Interviewer: The target is the ethanolamine utilization protein EutN from Planctomycetota: MQSALVIGNATATVKHPSLDGWRLIVLQPLDIRDEADGFPVLAIDQLGAGKGDRIFFTSDGKYIRDMTGRDDCPIRFAVQGMIDQ

The starting design is a 69-residue minibinder: DYYMEFYTEAELAAMSLNEIWDVFQASIWYPYEAENGGDVSEEQIDNYDLILKALQEKFGPFEIDFDAQ

Co-folded model of the target and the binder:
């Protein structure tokens, strides 16, 4: 579980079946000091996070399979919660 | 150093969806740096465009927007 800043979104007009009903956002992962930690990643979002929001996310494949109900989703990350400042 | 491997169109076409997704996710850095005024070569952007095209063939129309609100 790691925090990130939402820096954008991704739009799929005709989606792969594994993404039907899901929103994709672009995250800048942050380290413990809230500084950029590596390069941006794509994550599934259920919470309606927007650019500028602080969130925490997971790379846990089980979490994503439980969330999507599928084992064929290529996405590696998912938003787990929002962080109030 | 932020070098990533460049891929040919043939290599990309041979990838599974999971493989192309991982390659695509690692390539997002190029347009992001370009958006933020970083030095990004024409070759890097061209390869990002090839990777995106290959993803779209397996995934459907897809775009990233760094200015969305």

Where do they meet?

Designer: The binder's second helix lies across a largely hydrophobic target patch including F39, L42, P74 and F77, beside the positively charged R76. A short binder strand pairs with the target's backbone at N9 and T11. All structures and binding effects here are computed rather than measured.

Interviewer: Is the binder mutant Q25E/Q56E worth pursuing?

Designer: Yes, it is predicted to bind better and becomes the current lead. On the second helix, E25 keeps glutamine's contacts with target V41 and F77 and its hydrogen bond to the L42 backbone. On the third, position 56 now grazes target K15. The new negative charges may suit target R76 and K15, though neither edit is isolated.

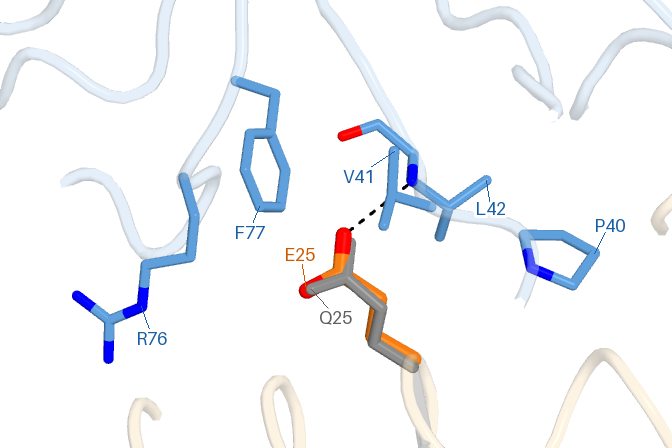
Q25E, with the old side chain gray, the new one orange, and target residues including V41, L42, R76 and F77 blue. Throughout, dashed lines are the polar contacts of just the one model drawn; the description keeps to bonds found in a majority of the models.

Interviewer: What's W21L/D22Q likely to do to binding?

Designer: Likely little, so the current lead stays. Tryptophan 21 contacts target L19, L42, P74 and I75, while leucine reaches only P74. Position 22 loses its salt bridge to target R76, but binder E25 forms one, which may compensate.

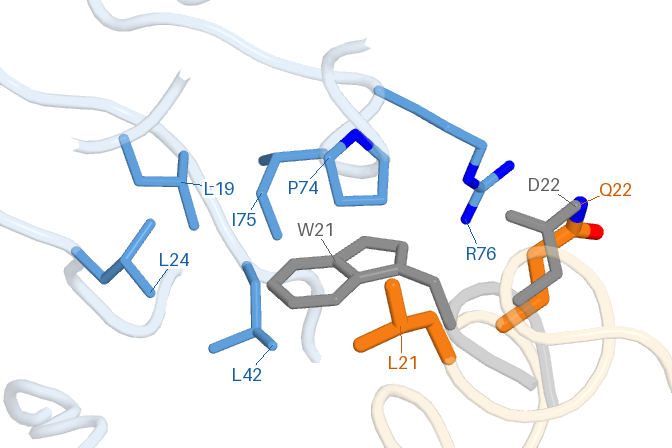
W21L/D22Q with target L19, L42, P74, I75 and R76.

Interviewer: Would you expect E57K/F62W to help the binder engage?

Designer: No, it should hinder engagement. On the strand, tryptophan keeps phenylalanine's contacts with target A10, A12 and L24 and adds T11 and L19, but may fit less comfortably. Position 57 loses a faint contact with target K15, which lysine could repel, and binder F59 loses its backbone hydrogen bond to that residue.

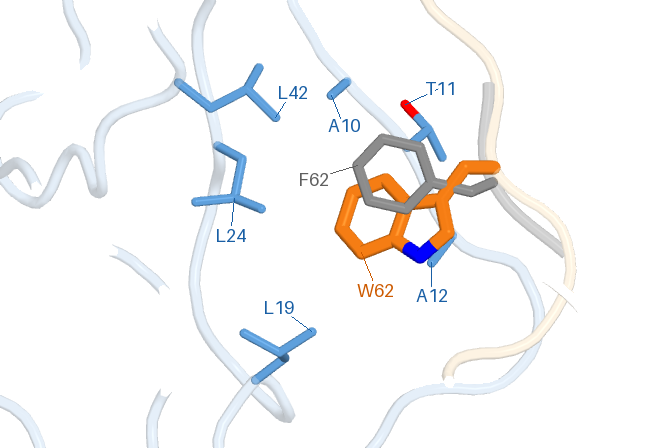
F62W with target A10, T11, A12, L19 and L24.

Interviewer: Is F59L/F62Q worth pursuing?

Designer: No, predicted binding is worse. Leucine 59 still meets target H16 and L19 but loses P74 and the backbone bond to K15. Glutamine 62 retains only target A12. A smaller side chain and a polar one probably cover this nonpolar surface less well than two aromatic rings.

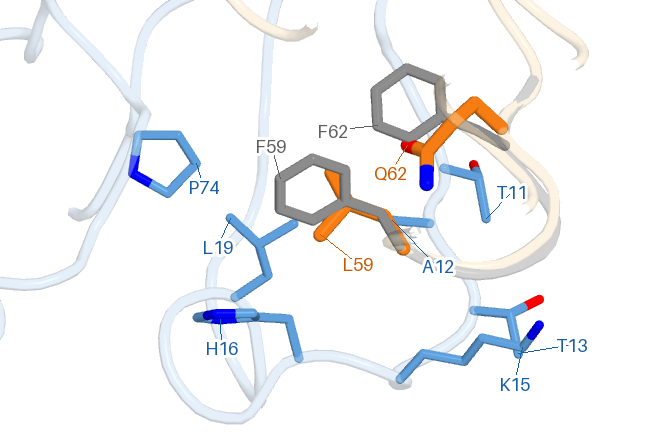
F59L/F62Q with target A12, K15, H16, L19 and P74.

Interviewer: What's N18W/I28Y likely to do to binding?

Designer: Likely diminish it greatly. Tryptophan 18 lies against target D72, C73, P74 and R76, a loop that asparagine only skims. Tyrosine 28 keeps isoleucine's contacts with target P40, V41 and L42 and adds hydrogen bonds to their stretch of backbone. Those gains don't explain the drop, though binder W21 loses its hydrogen bond to target P74, perhaps because the added bulk shifts the helix.

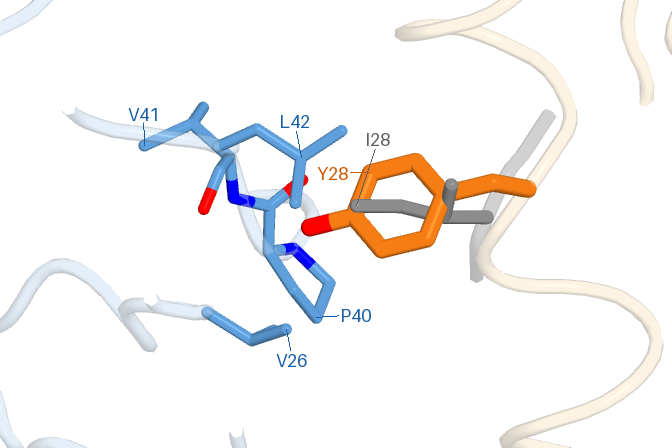
I28Y with target V26, P40, V41 and L42.

Interviewer: Would you expect E25L/A68Y to help?

Designer: No, it should hinder engagement severely. Leucine 25 touches target L42, but its side chain cannot hydrogen-bond to the backbone there, and it loses V41 and F77. In the binder's tail, position 68 goes from a marginal contact to a backbone bond with target K51. I suspect the losses at 25, but the edits come together.

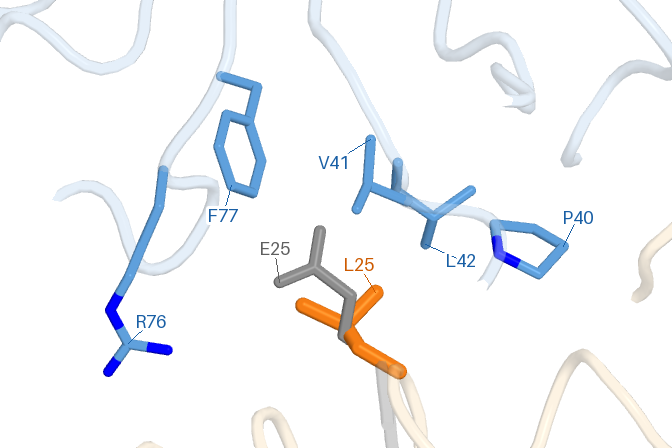
E25L with target V41, L42, R76 and F77.

Interviewer: Is W21F/D65L worth pursuing for binding?

Designer: No, it is modelled to bind worse. Phenylalanine 21 keeps target L42, P74 and I75, but loses L19 and, lacking the indole NH, the hydrogen bond to P74. Strand position 65 still pairs with target N9 through its backbone. Since leucine at 21 is tolerated alongside D22Q, a smaller side chain there is not a sufficient explanation.

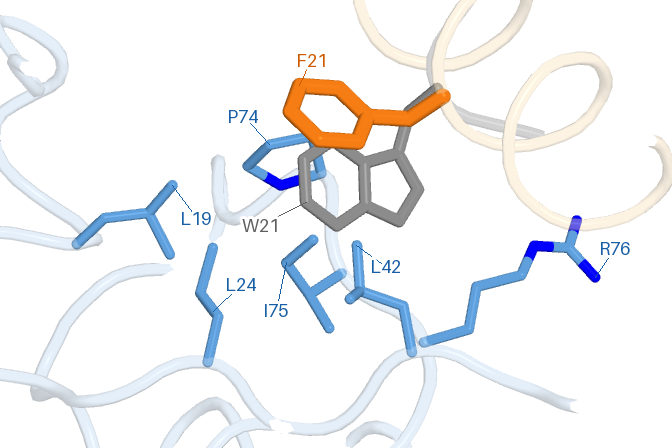
W21F with target L19, L42, P74 and I75.

Interviewer: What's L17I/W29Y likely to do to binding?

Designer: Likely enhance it, and this becomes the current lead. Both helix positions keep their target partners, H16 for 17, and F39 and P40 for 29. Elsewhere, binder I64 gains target A10 and V26, while binder I28 loses target P40 and V41. The strand may settle better, but the edited residues' own contacts don't explain the gain.

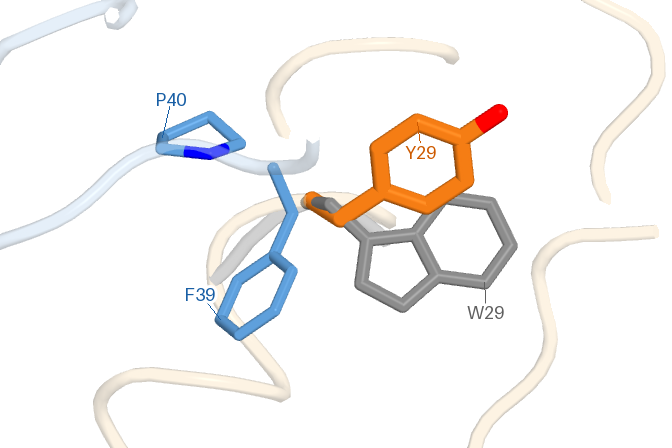
W29Y with target F39 and P40.

Interviewer: Would you expect E25Q/N47Q to help engagement?

Designer: No, it should hinder it. Glutamine 25 makes the same contacts as glutamate with target V41, L42 and F77, and position 47 has no lasting contact either way. Together with Q25E/Q56E, this suggests that negative charge helps near target R76, although both comparisons include a second edit.

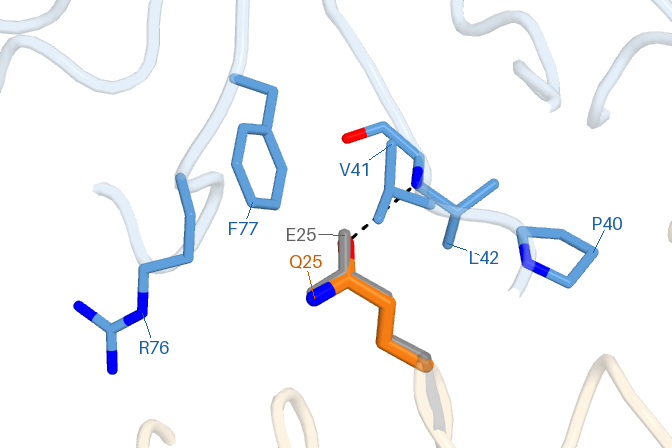
E25Q with target V41, L42, R76 and F77.

Interviewer: Is N18F/E63K worth pursuing?

Designer: Not for binding as it stands; the prediction is about unchanged, so the current lead stays. Phenylalanine 18 rests against target D72 and P74 where asparagine only brushes the loop, but binder W21 loses its hydrogen bond to target P74, a possible trade-off. Position 63 pairs with target T11 through its backbone, which survives the charge reversal.

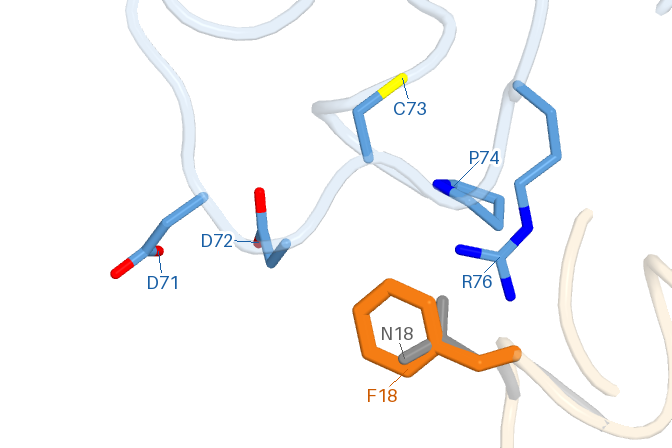
N18F with target D72, C73, P74 and R76.

Interviewer: What's N18F/Y30F/E63K likely to do to binding?

Designer: Likely enhance it, and all three edits join the current lead. Positions 18 and 63 behave as in the previous mutant, so the difference points to Y30F, at least in this combination. That edit removes a hydroxyl on the second helix, but neither ring has a stable target contact, so the contacts leave the gain unexplained.

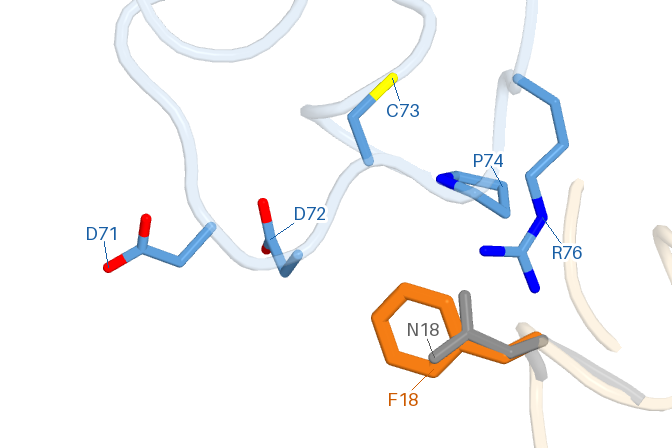
N18F with target loop residues D71, D72, C73, P74 and R76.

Interviewer: Would you expect E25V/I28L/Y32L to help?

Designer: No, it should weaken engagement. The leucines preserve their positions' target contacts, L42 for 28, and I7 and P40 for 32. Valine 25 touches target L42 but gives up the hydrogen bond, along with V41 and F77. That echoes E25L and suggests a nonpolar residue is a poor substitute here, though the other edits may contribute.

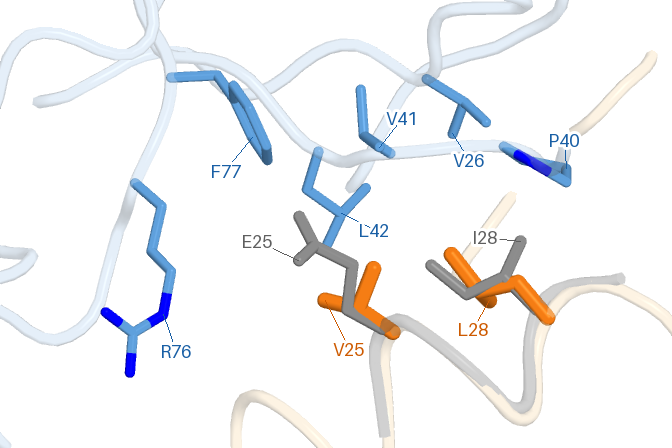
E25V/I28L with target P40, V41, L42 and F77.

Interviewer: Is W21V/G60D/I64Y worth pursuing?

Designer: No, predicted binding is far worse, and the binder can't be placed reliably enough to read new contacts. Valine may be too small for tryptophan's patch around target L42 and P74. Aspartate could restrict the loop at glycine 60, and tyrosine could crowd target A10 and V26, where isoleucine 64 sits.

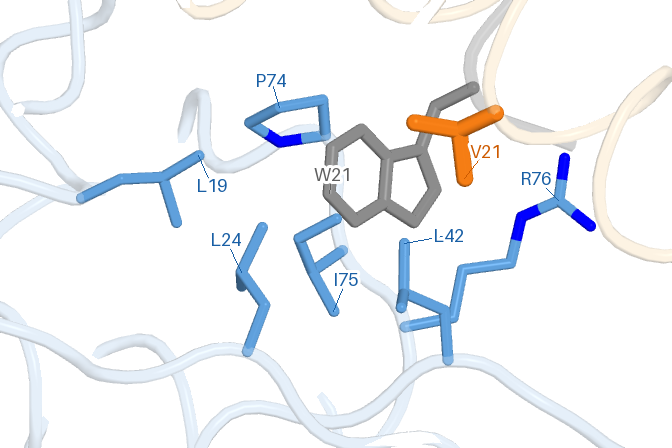
W21V with target L19, L42, P74 and I75.

Interviewer: What's F18K/E25K/Q69M likely to do to binding?

Designer: Likely diminish it sharply, with no trustworthy arrangement of the complex. In the current lead, F18 meets target D72 and P74, E25 bonds to target L42, and Q69 only grazes target G50 and K51. Both lysines would sit near target R76, so charge repulsion is a plausible cause.

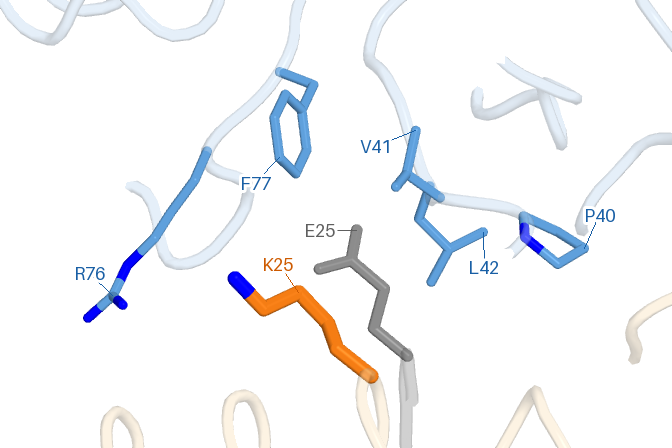
E25K with target V41, L42, R76 and F77.

Interviewer: Would you expect Y2P/F18D/P61D to help?

Designer: No, it should hinder engagement. Aspartate 18 trades the ring's contacts with target D72 and P74 for a salt bridge to R76. In the binder's loops, proline 2 nearly loses target F39, and aspartate 61 keeps its backbone bond to target T13 but no longer nestles against it. The lost packing may outweigh the new charge pair.

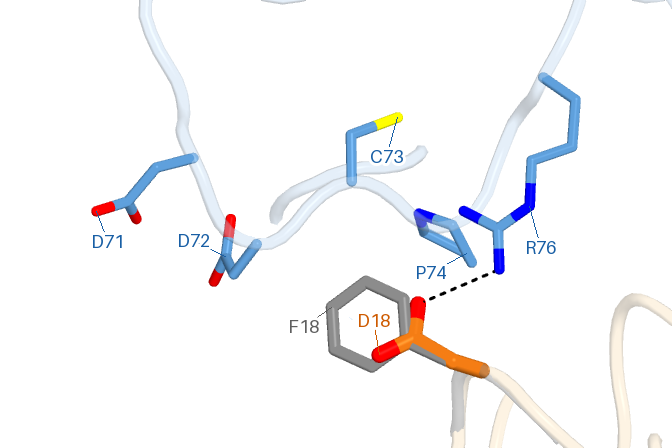
F18D with target D72, P74 and R76.

Interviewer: Is I17V/E25Y worth pursuing?

Designer: No, it is predicted to bind far worse. Valine 17 firms up faint contacts with target H16 and P74. Tyrosine 25 keeps glutamate's contacts and hydrogen bond and adds packing against target L42 and R76. However, the negative charge is gone, binder W21 loses target L19, and binder I64 loses target A10 and V26. The larger ring may disturb the wider fit.

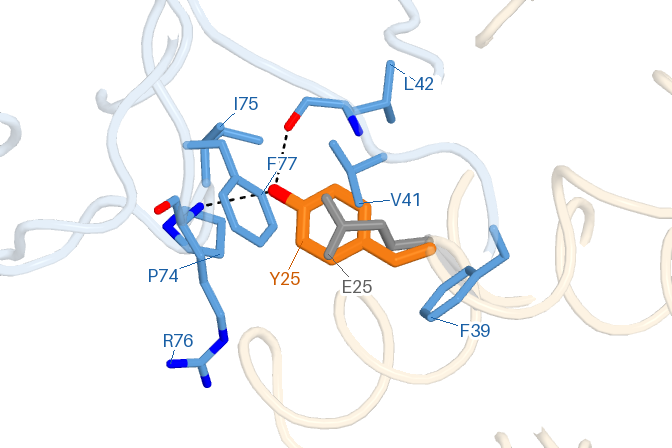
E25Y with target V41, L42, R76 and F77.

Interviewer: Which design is best overall?

Designer: The one carrying L17I/N18F/Q25E/W29Y/Y30F/Q56E/E63K. It has a confidently modelled interface and is predicted to bind far better than the start. Its sequence is: DYYMEFYTEAELAAMSIFEIWDVFEASIYFPYEAENGGDVSEEQIDNYDLILKALEEKFGPFKIDFDAQ

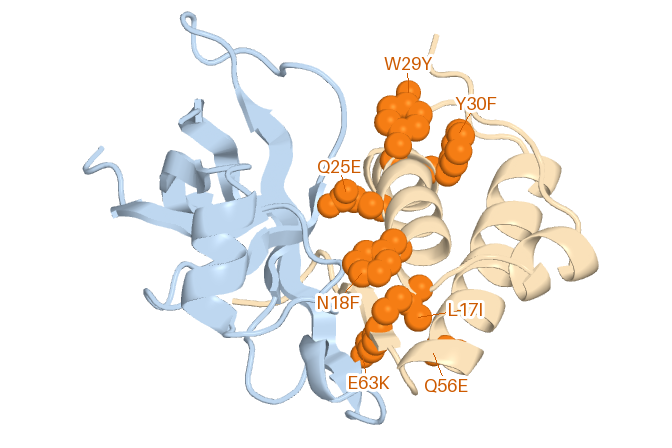
The whole final complex, with the target pale blue, the binder pale orange, and side chains that differ from the start as orange spheres.

Interviewer: What does this target want from a binder?

Designer: The predictions favor a hydrophobic helix face beside a paired strand. Binder W21, F24 and I28 cover target L42, while aromatic Y29 and Y32 meet the target's F39 and P40 region. Binder F18 rests on target P74, though it shows no clear benefit of its own. Glutamate is the favored residue at 25, seemingly for its reach, polarity and charge, and binder D22 and D67 form salt bridges with target R76 and K51.

Binder positions 59, 61, 63 and 65 bond through their backbones to target K15, T13, T11 and N9. Along that stretch, the favored side chains are nonpolar: phenylalanine at 59 and 62, proline at 61 and isoleucine at 64.

With the caution that the edits come in groups, the predictions argue against nonpolar, aromatic or positive residues at 25, tyrosine at 28 or 64, and tryptophan or glutamine at 62. They favor keeping helix and strand seated together over enlarging side chains just to touch more of the target.